# Nanobody recognition of a phosphoribosyltransferase domain

The target was a phosphoribosyltransferase domain-containing protein from the Parcubacteria group.

Target sequence: MTVKKQKYTWWQFDRDTRVIAHRIRKLGKKFDGVWGPPRGGLPLAVCLSHALHLPLRSKPTSKTLIVDDIADSGKTLKRFARSRIIATLFYHPQSIVVPNIWLRKKGTKWILFPWEKTA

Starting nanobody, numbered sequentially along the chain: QVQLVESGGGLVRTGGSLRLSCAASGSTSDAVLTKWYRQAPGLQREWIATIFNDGSVYYASSVEGRFTGSRENEETVYLYLNNLEPEDTAVYYCEVRGPGTAGGYWGQGTQVTVSS

Structure prediction before any mutation:
């Protein structure tokens, strides 16, 4: 049985990055930079670094904005819960971590991100 | 400060239906979703549904089409269990979650027993 896929486009990503940046600004919090777990977190981290005029950090601190493409199982993001602001493009309803900001709920389809080349 | 009570469990025959409720007391203004889990004896806890504060609901494949979640208000959600099978026998738990969390407030659970 072939797993159905949902394409996530560069255009959607560009628009979603702008929405996340807006919501981060509305929090009124100061950050020392942006960090996302490699590899999936890097595209959003780079783009939010530009949009928010914040450094892209190689290692997060207690003041760093944490970003990722999806909060899937939530295990990678768990250590940042309650202590950092976490923003993601997608949230999987079963994830053990609930981000502070997410834009899209993951359904049953596999998400094909635009930076992923394997078919 | 937040206390949760699940209720509505009981003994039903195969094919029967139950309505579970998850009622929170105290302030839940920061809550963004409620999750339902179940745990049968000797098995790991299984996620079965997430009810978002906007009323949308997502289900595990094992219960999709048979279970329906709904939000009554800020304090109460329901889980309607239809076409129950013996494999649905478990203690059912709800969890209320706020943003930026890795855990939340849990209820004591309510027992659902489905007989053949």

Nothing was measured in a laboratory: every structure and every effect came from computational prediction.

## Contact residues of the binding loops

The first design, F52L+Y58N+G100A, altered two rings in the binder's CDR2 and a glycine in CDR3. Phe52 had rested against target Tyr91, Pro93, Trp102 and Lys105, and Tyr58 against Pro93, Lys105 and Gly107. Gly100 had made backbone hydrogen bonds with target Arg82, Val98 and Pro99. The combination was predicted to be strongly deleterious, and the starting sequence remained the working design. No reliable complex emerged, and no single mutation could be blamed.

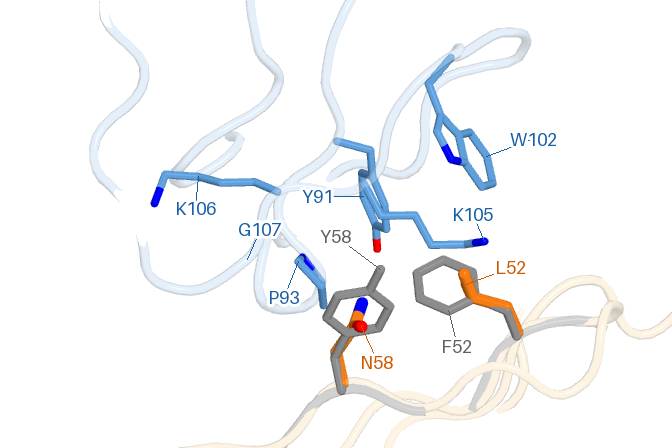
F52L and Y58N overlaid on the earlier pose, with old side chains gray, new ones orange, and target residues including Tyr91, Pro93, Trp102 and Lys105 blue. Dashes in these pictures mark polar contacts in a single prediction; some don't hold up in repeat predictions, and the text doesn't count them.

T101Y replaced a CDR3 threonine that lay against target Arg82 and bonded to Val98 backbone to backbone. It was expected to reduce affinity sharply and was dropped. The binder could not be placed with confidence, perhaps because a bulky ring did not fit where the two backbones met.

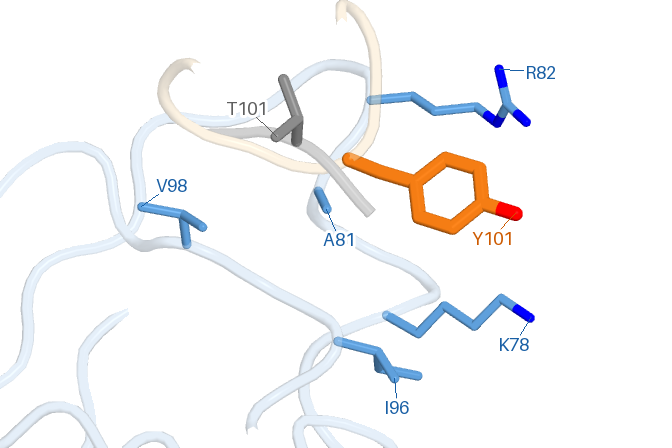
T101Y with target Lys78, Arg82, Ile96 and Val98.

In CDR1, K35R changed a lysine that hydrogen-bonded to target Tyr91 and the backbone of Pro93, Gln94 and Ser95. This design came out behind in the prediction and was set aside. Arginine kept most of these bonds but merely leaned on Gln94, suggesting that lysine's compact ammonium group suited the loop better than a broad guanidinium.

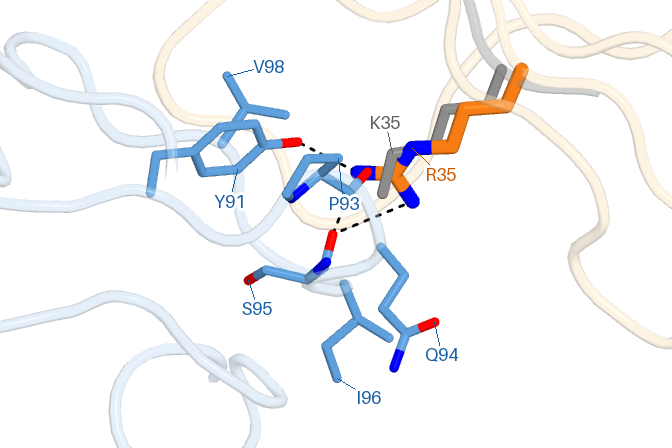
K35R beside target Tyr91, Pro93, Gln94 and Ser95.

L33Y+G98F+A102V enlarged three binder residues. Leu33 in CDR1 had contacted target Tyr91 and Val98, while in CDR3, Gly98 had grazed target Val98 and Ala102 had met Lys78. The result was expected to be a much weaker binder and was not kept. Without a dependable model of the complex, crowding was plausible but could not be traced to a position.

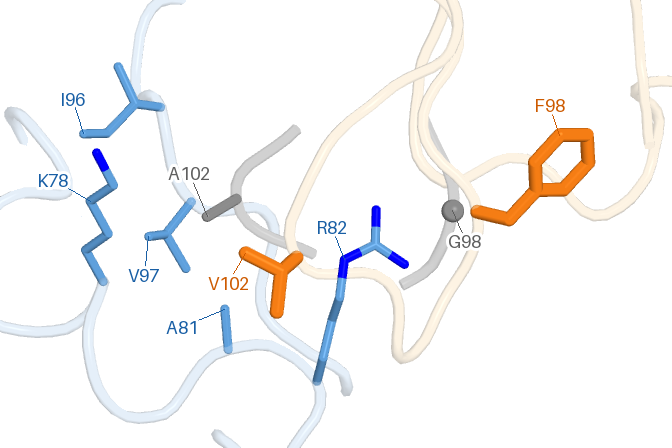
A102V and G98F overlaid on the earlier pose, near target Lys78, Ala81, Arg82 and Ile96.

## Around target Lys105 and Asn100

D54N removed the charge from a CDR2 aspartate that formed a salt bridge with target Lys105. It was predicted to impair binding severely and was discarded. Asparagine hardly reached the lysine, and contacts from binder Val32 to target Trp102 and from binder Lys35 to target Tyr91 also disappeared. The ion pair probably helped to seat the surrounding loops.

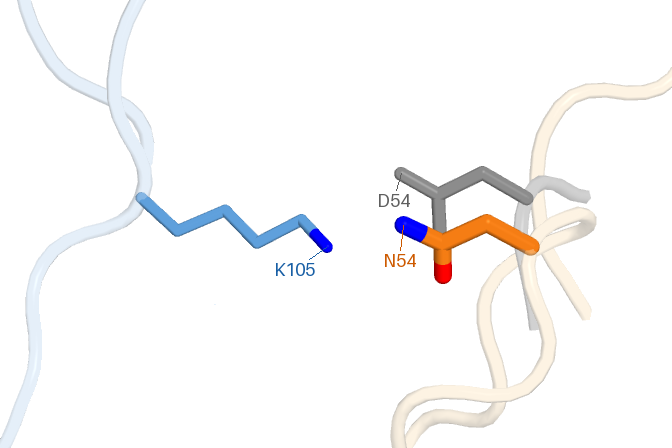
D54N and target Lys105.

F52I exchanged the binder's ring against target Tyr91, Pro93, Trp102 and Lys105 for a branched aliphatic group. It came out far behind in the prediction, leaving the working design unchanged. Isoleucine touched only Lys105, while binder Val32 lost target Trp102 and binder Gly100 lost its bond to target Pro99. Hydrophobicity alone apparently could not replace a broad, flat face.

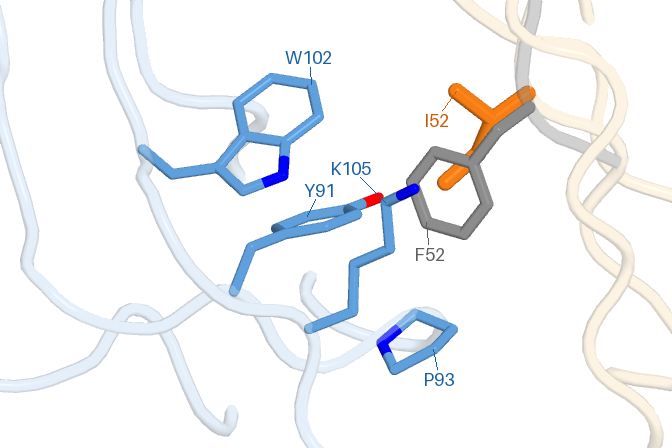
F52I among target Tyr91, Pro93, Trp102 and Lys105.

P99R replaced a CDR3 proline that only skimmed target Val98, Pro99 and Asn100. The mutation was predicted to be beneficial and entered the working design. Arginine lay along Asn100 and hydrogen-bonded to its backbone. That gain seemingly outweighed both the nearby positive charge of target Arg23 and the loss of binder Lys35's bond to target Tyr91.

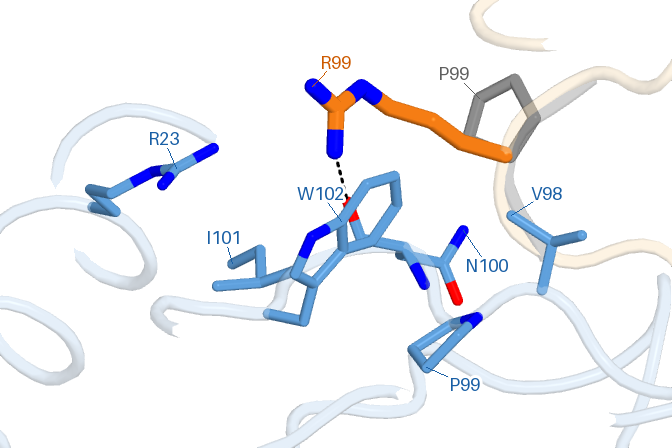
P99R near target Arg23, Pro99, Asn100 and Trp102.

D54K reversed the charge of the binder aspartate paired with target Lys105. It was expected to reduce affinity and was not retained. The new lysine found no lasting partner, and binder Val32 and Tyr58 lost touch with target Trp102 and Gly107, respectively. As with asparagine, the missing salt bridge was the likely cause, although the contacts did not explain why this penalty was milder.

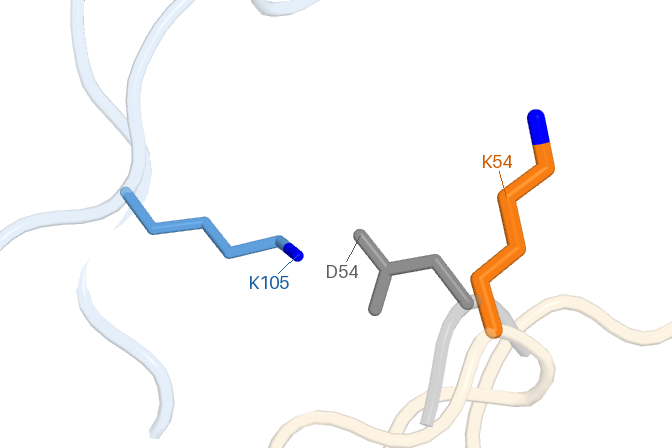
D54K with target Lys105.

T34R+S56D+G103R spanned all three loops. Binder Thr34 had made no persistent target contact, Ser56 had hydrogen-bonded to target Lys105, and Gly103 had brushed target Arg82 and Ile96. Together the mutations were expected to enhance affinity, and all were carried forward. Asp56 joined Asp54 in salt-bridging Lys105, the backbone of Arg103 bonded to Arg82, and Arg34 still had no steady partner. The added ion pair offered a plausible explanation, but its contribution was never isolated.

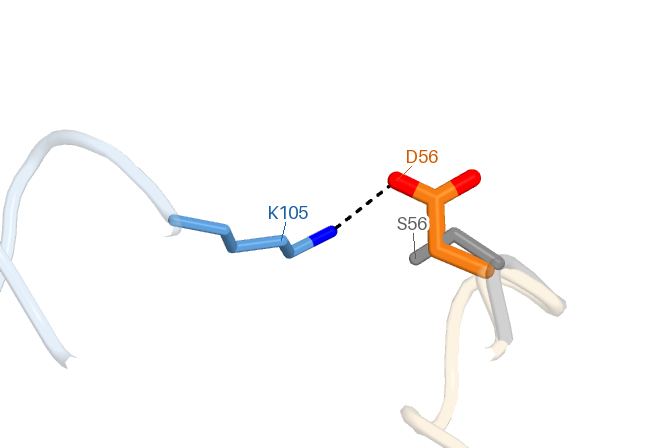
S56D beside target Lys105.

## The Pro93 loop and the adjoining backbone

F52S+Y58H+G98P changed both CDR2 rings that met target Pro93 and Lys105, along with the CDR3 glycine at the edge of target Val98. The prediction put this design far behind, and it was abandoned. No trustworthy binding arrangement was found. Lost aromatic surface, a backbone constrained by proline, or both could have been responsible.

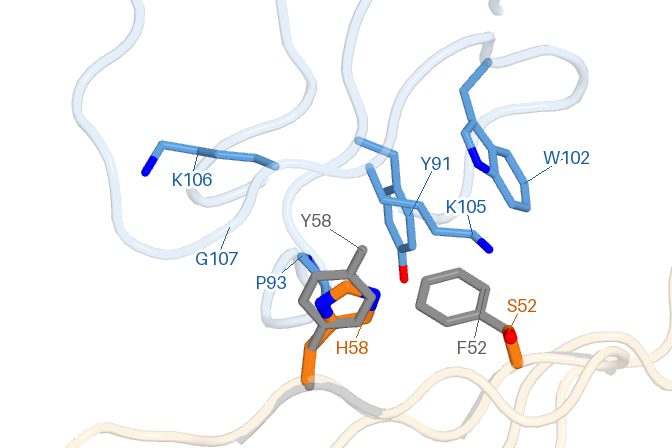
Y58H and F52S overlaid on the earlier pose, with target Tyr91, Pro93, Trp102 and Lys105.

G100S added a small side chain where the binder's backbone bonded to target Arg82, Val98 and Pro99. It was predicted to be highly deleterious and was rejected. The model gave no convincing complex, as in the earlier combination containing G100A. Glycine may have allowed a close approach or a backbone conformation that other residues could not readily adopt.

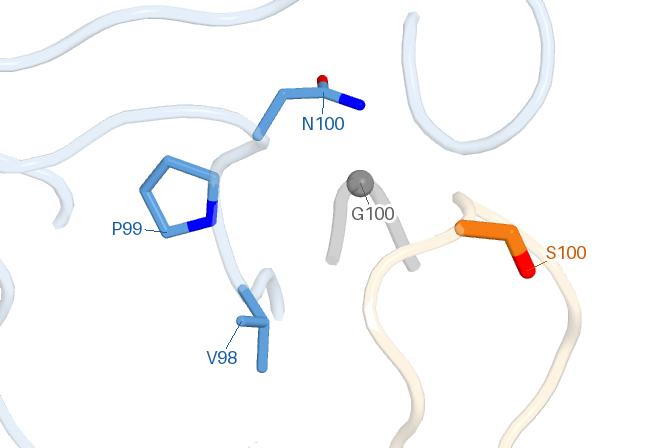
G100S overlaid on the earlier pose, beside target Val98, Pro99 and Asn100.

K35A+F52Y+R97Q altered the binder lysine that bonded to the target's Pro93 loop, the phenylalanine against Tyr91, Pro93, Trp102 and Lys105, and a CDR3 arginine that bonded to the Ile96 backbone and lay on Val98. The design was expected to be a far weaker binder and went no further. It docked differently, with Ala35 against target Arg82, Tyr52 at Lys78, and Gln97 at Arg82 and Val98. Changing several anchors at once had probably undermined the original orientation.

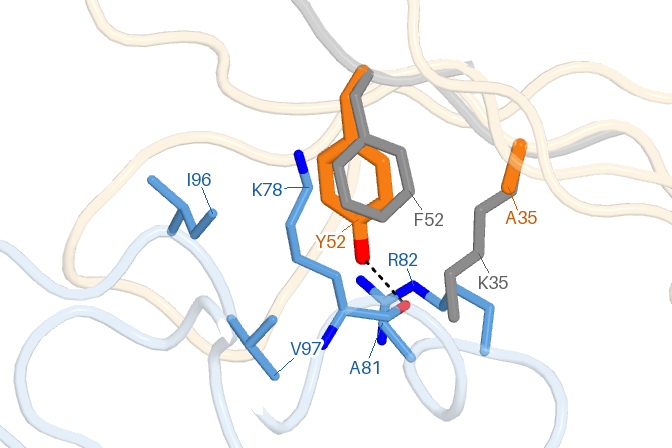
F52Y and K35A near target Lys78, Ala81 and Arg82, with the old binder overlaid on the new pose.

R97K kept a positive charge on the binder residue that engaged target Ile96 and Val98. It was predicted to be neutral, so arginine stayed. Lysine reproduced both interactions, and binder Lys35 regained a bond to the target's Gln94 backbone. Either long, basic side chain appeared adequate here.

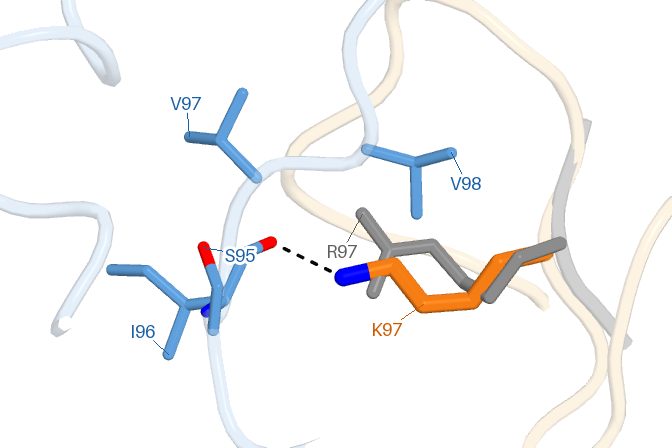
R97K alongside target Ser95, Ile96, Val97 and Val98.

## CDR3 and the CDR2 rings

R99N shortened the binder side chain that lay along target Asn100 and bonded to its backbone. It was predicted to impair binding greatly, and Arg99 was retained. Asparagine still touched Asn100 but hydrogen-bonded to target Trp102 instead, and binder Leu33 lost contact with target Val98. Arginine's reach to the backbone seemed to matter more than polarity alone.

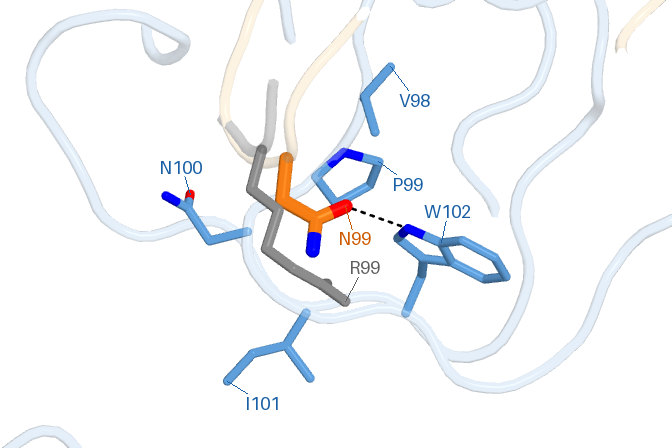
R99N with target Pro99, Asn100 and Trp102.

Y58S removed the binder ring that spanned target Pro93, Lys105 and Gly107. A large reduction in affinity was expected, and tyrosine stayed. Serine reached only Pro93, suggesting that a hydroxyl without the ring could not cover this patch. Both earlier combinations that replaced Tyr58 had also come out far behind in the prediction.

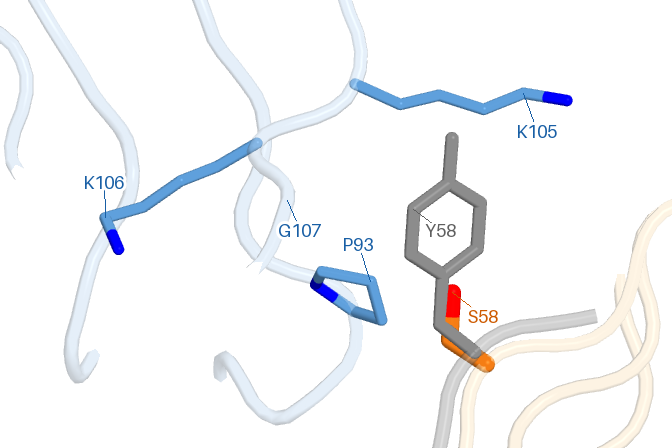
Y58S beside target Pro93, Lys105 and Gly107.

F52M substituted a flexible chain for the binder ring contacting target Tyr91, Pro93, Trp102 and Lys105. This design was expected to be a much weaker binder and was dropped. Methionine kept Trp102 and Lys105 but missed the other two, while binder Val32 lost target Trp102 and binder Tyr58 lost target Gly107. Like isoleucine, it apparently lacked the shape to fill the site.

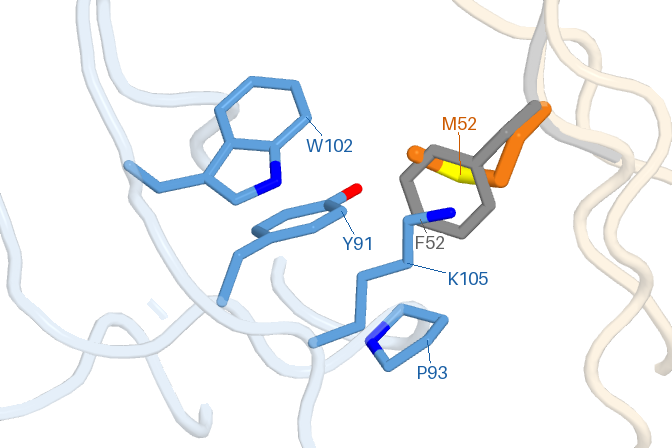
F52M among target Tyr91, Pro93, Trp102 and Lys105.

G98F, this time alone, placed a ring on the CDR3 glycine that grazed target Val98. It was predicted to improve binding and joined the working design. Phenylalanine scarcely touched Val98 either, and binder Leu33 lost its contact there, so the contacts did not explain the gain. An effect on loop conformation was possible. The earlier L33Y+G98F+A102V result had evidently been a poor guide to this mutation's individual effect.

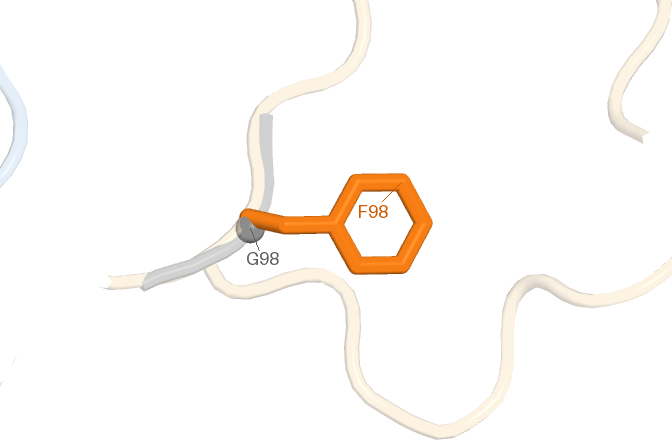
G98F, with no target residue close enough to be drawn.

T101L replaced the binder threonine whose backbone bonded to that of target Val98. It came out far behind in the prediction and was not adopted. Leucine preserved that bond and added contact with target Arg82, but binder Gly100 lost its bond to target Pro99. As with tyrosine, extra bulk probably disturbed the backbone pairing.

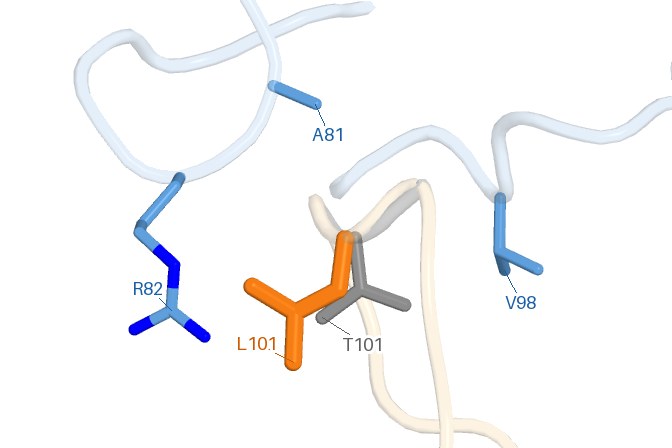
T101L near target Ala81, Arg82 and Val98.

## The interface as a whole

The best design carried T34R+S56D+G98F+P99R+G103R. It was expected to be a far stronger binder than the starting nanobody, and its interface was modelled with confidence.

Final sequence: QVQLVESGGGLVRTGGSLRLSCAASGSTSDAVLRKWYRQAPGLQREWIATIFNDGDVYYASSVEGRFTGSRENEETVYLYLNNLEPEDTAVYYCEVRFRGTARGYWGQGTQVTVSS

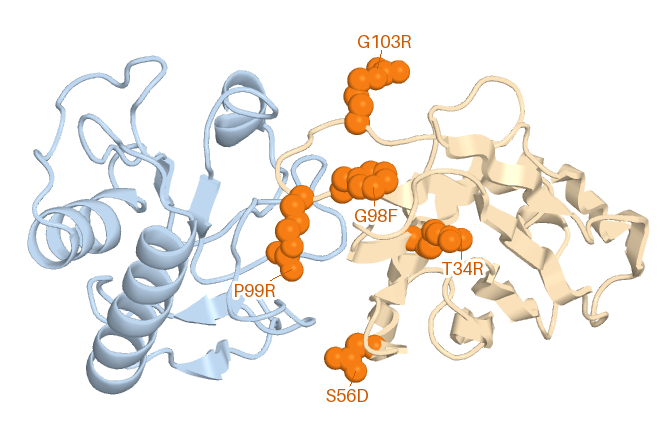
The final complex, with the target pale blue, the binder pale orange, and side chains that differ from the start as orange spheres.

The predictions favored aromatic and acidic residues in CDR2: Phe52 and Tyr58 against target Pro93 and Lys105, and Asp54 paired with that lysine. Asp56 added to the pairing, although it was tested only in combination. Toward the target's backbone, they favored long, basic binder side chains: lysine at 35 for Pro93 and Ser95, arginine or lysine at 97 for Ile96, and arginine at 99 for Asn100. The CDR3 backbone paired best with the target when Gly100 and Thr101 were preserved, and Phe98 was favored for reasons that remained unclear.

The changes to avoid, according to the predictions, were removing either CDR2 ring, neutralizing or reversing Asp54, swapping Lys35 for arginine, shortening Arg99, and adding bulk at binder positions 100 or 101.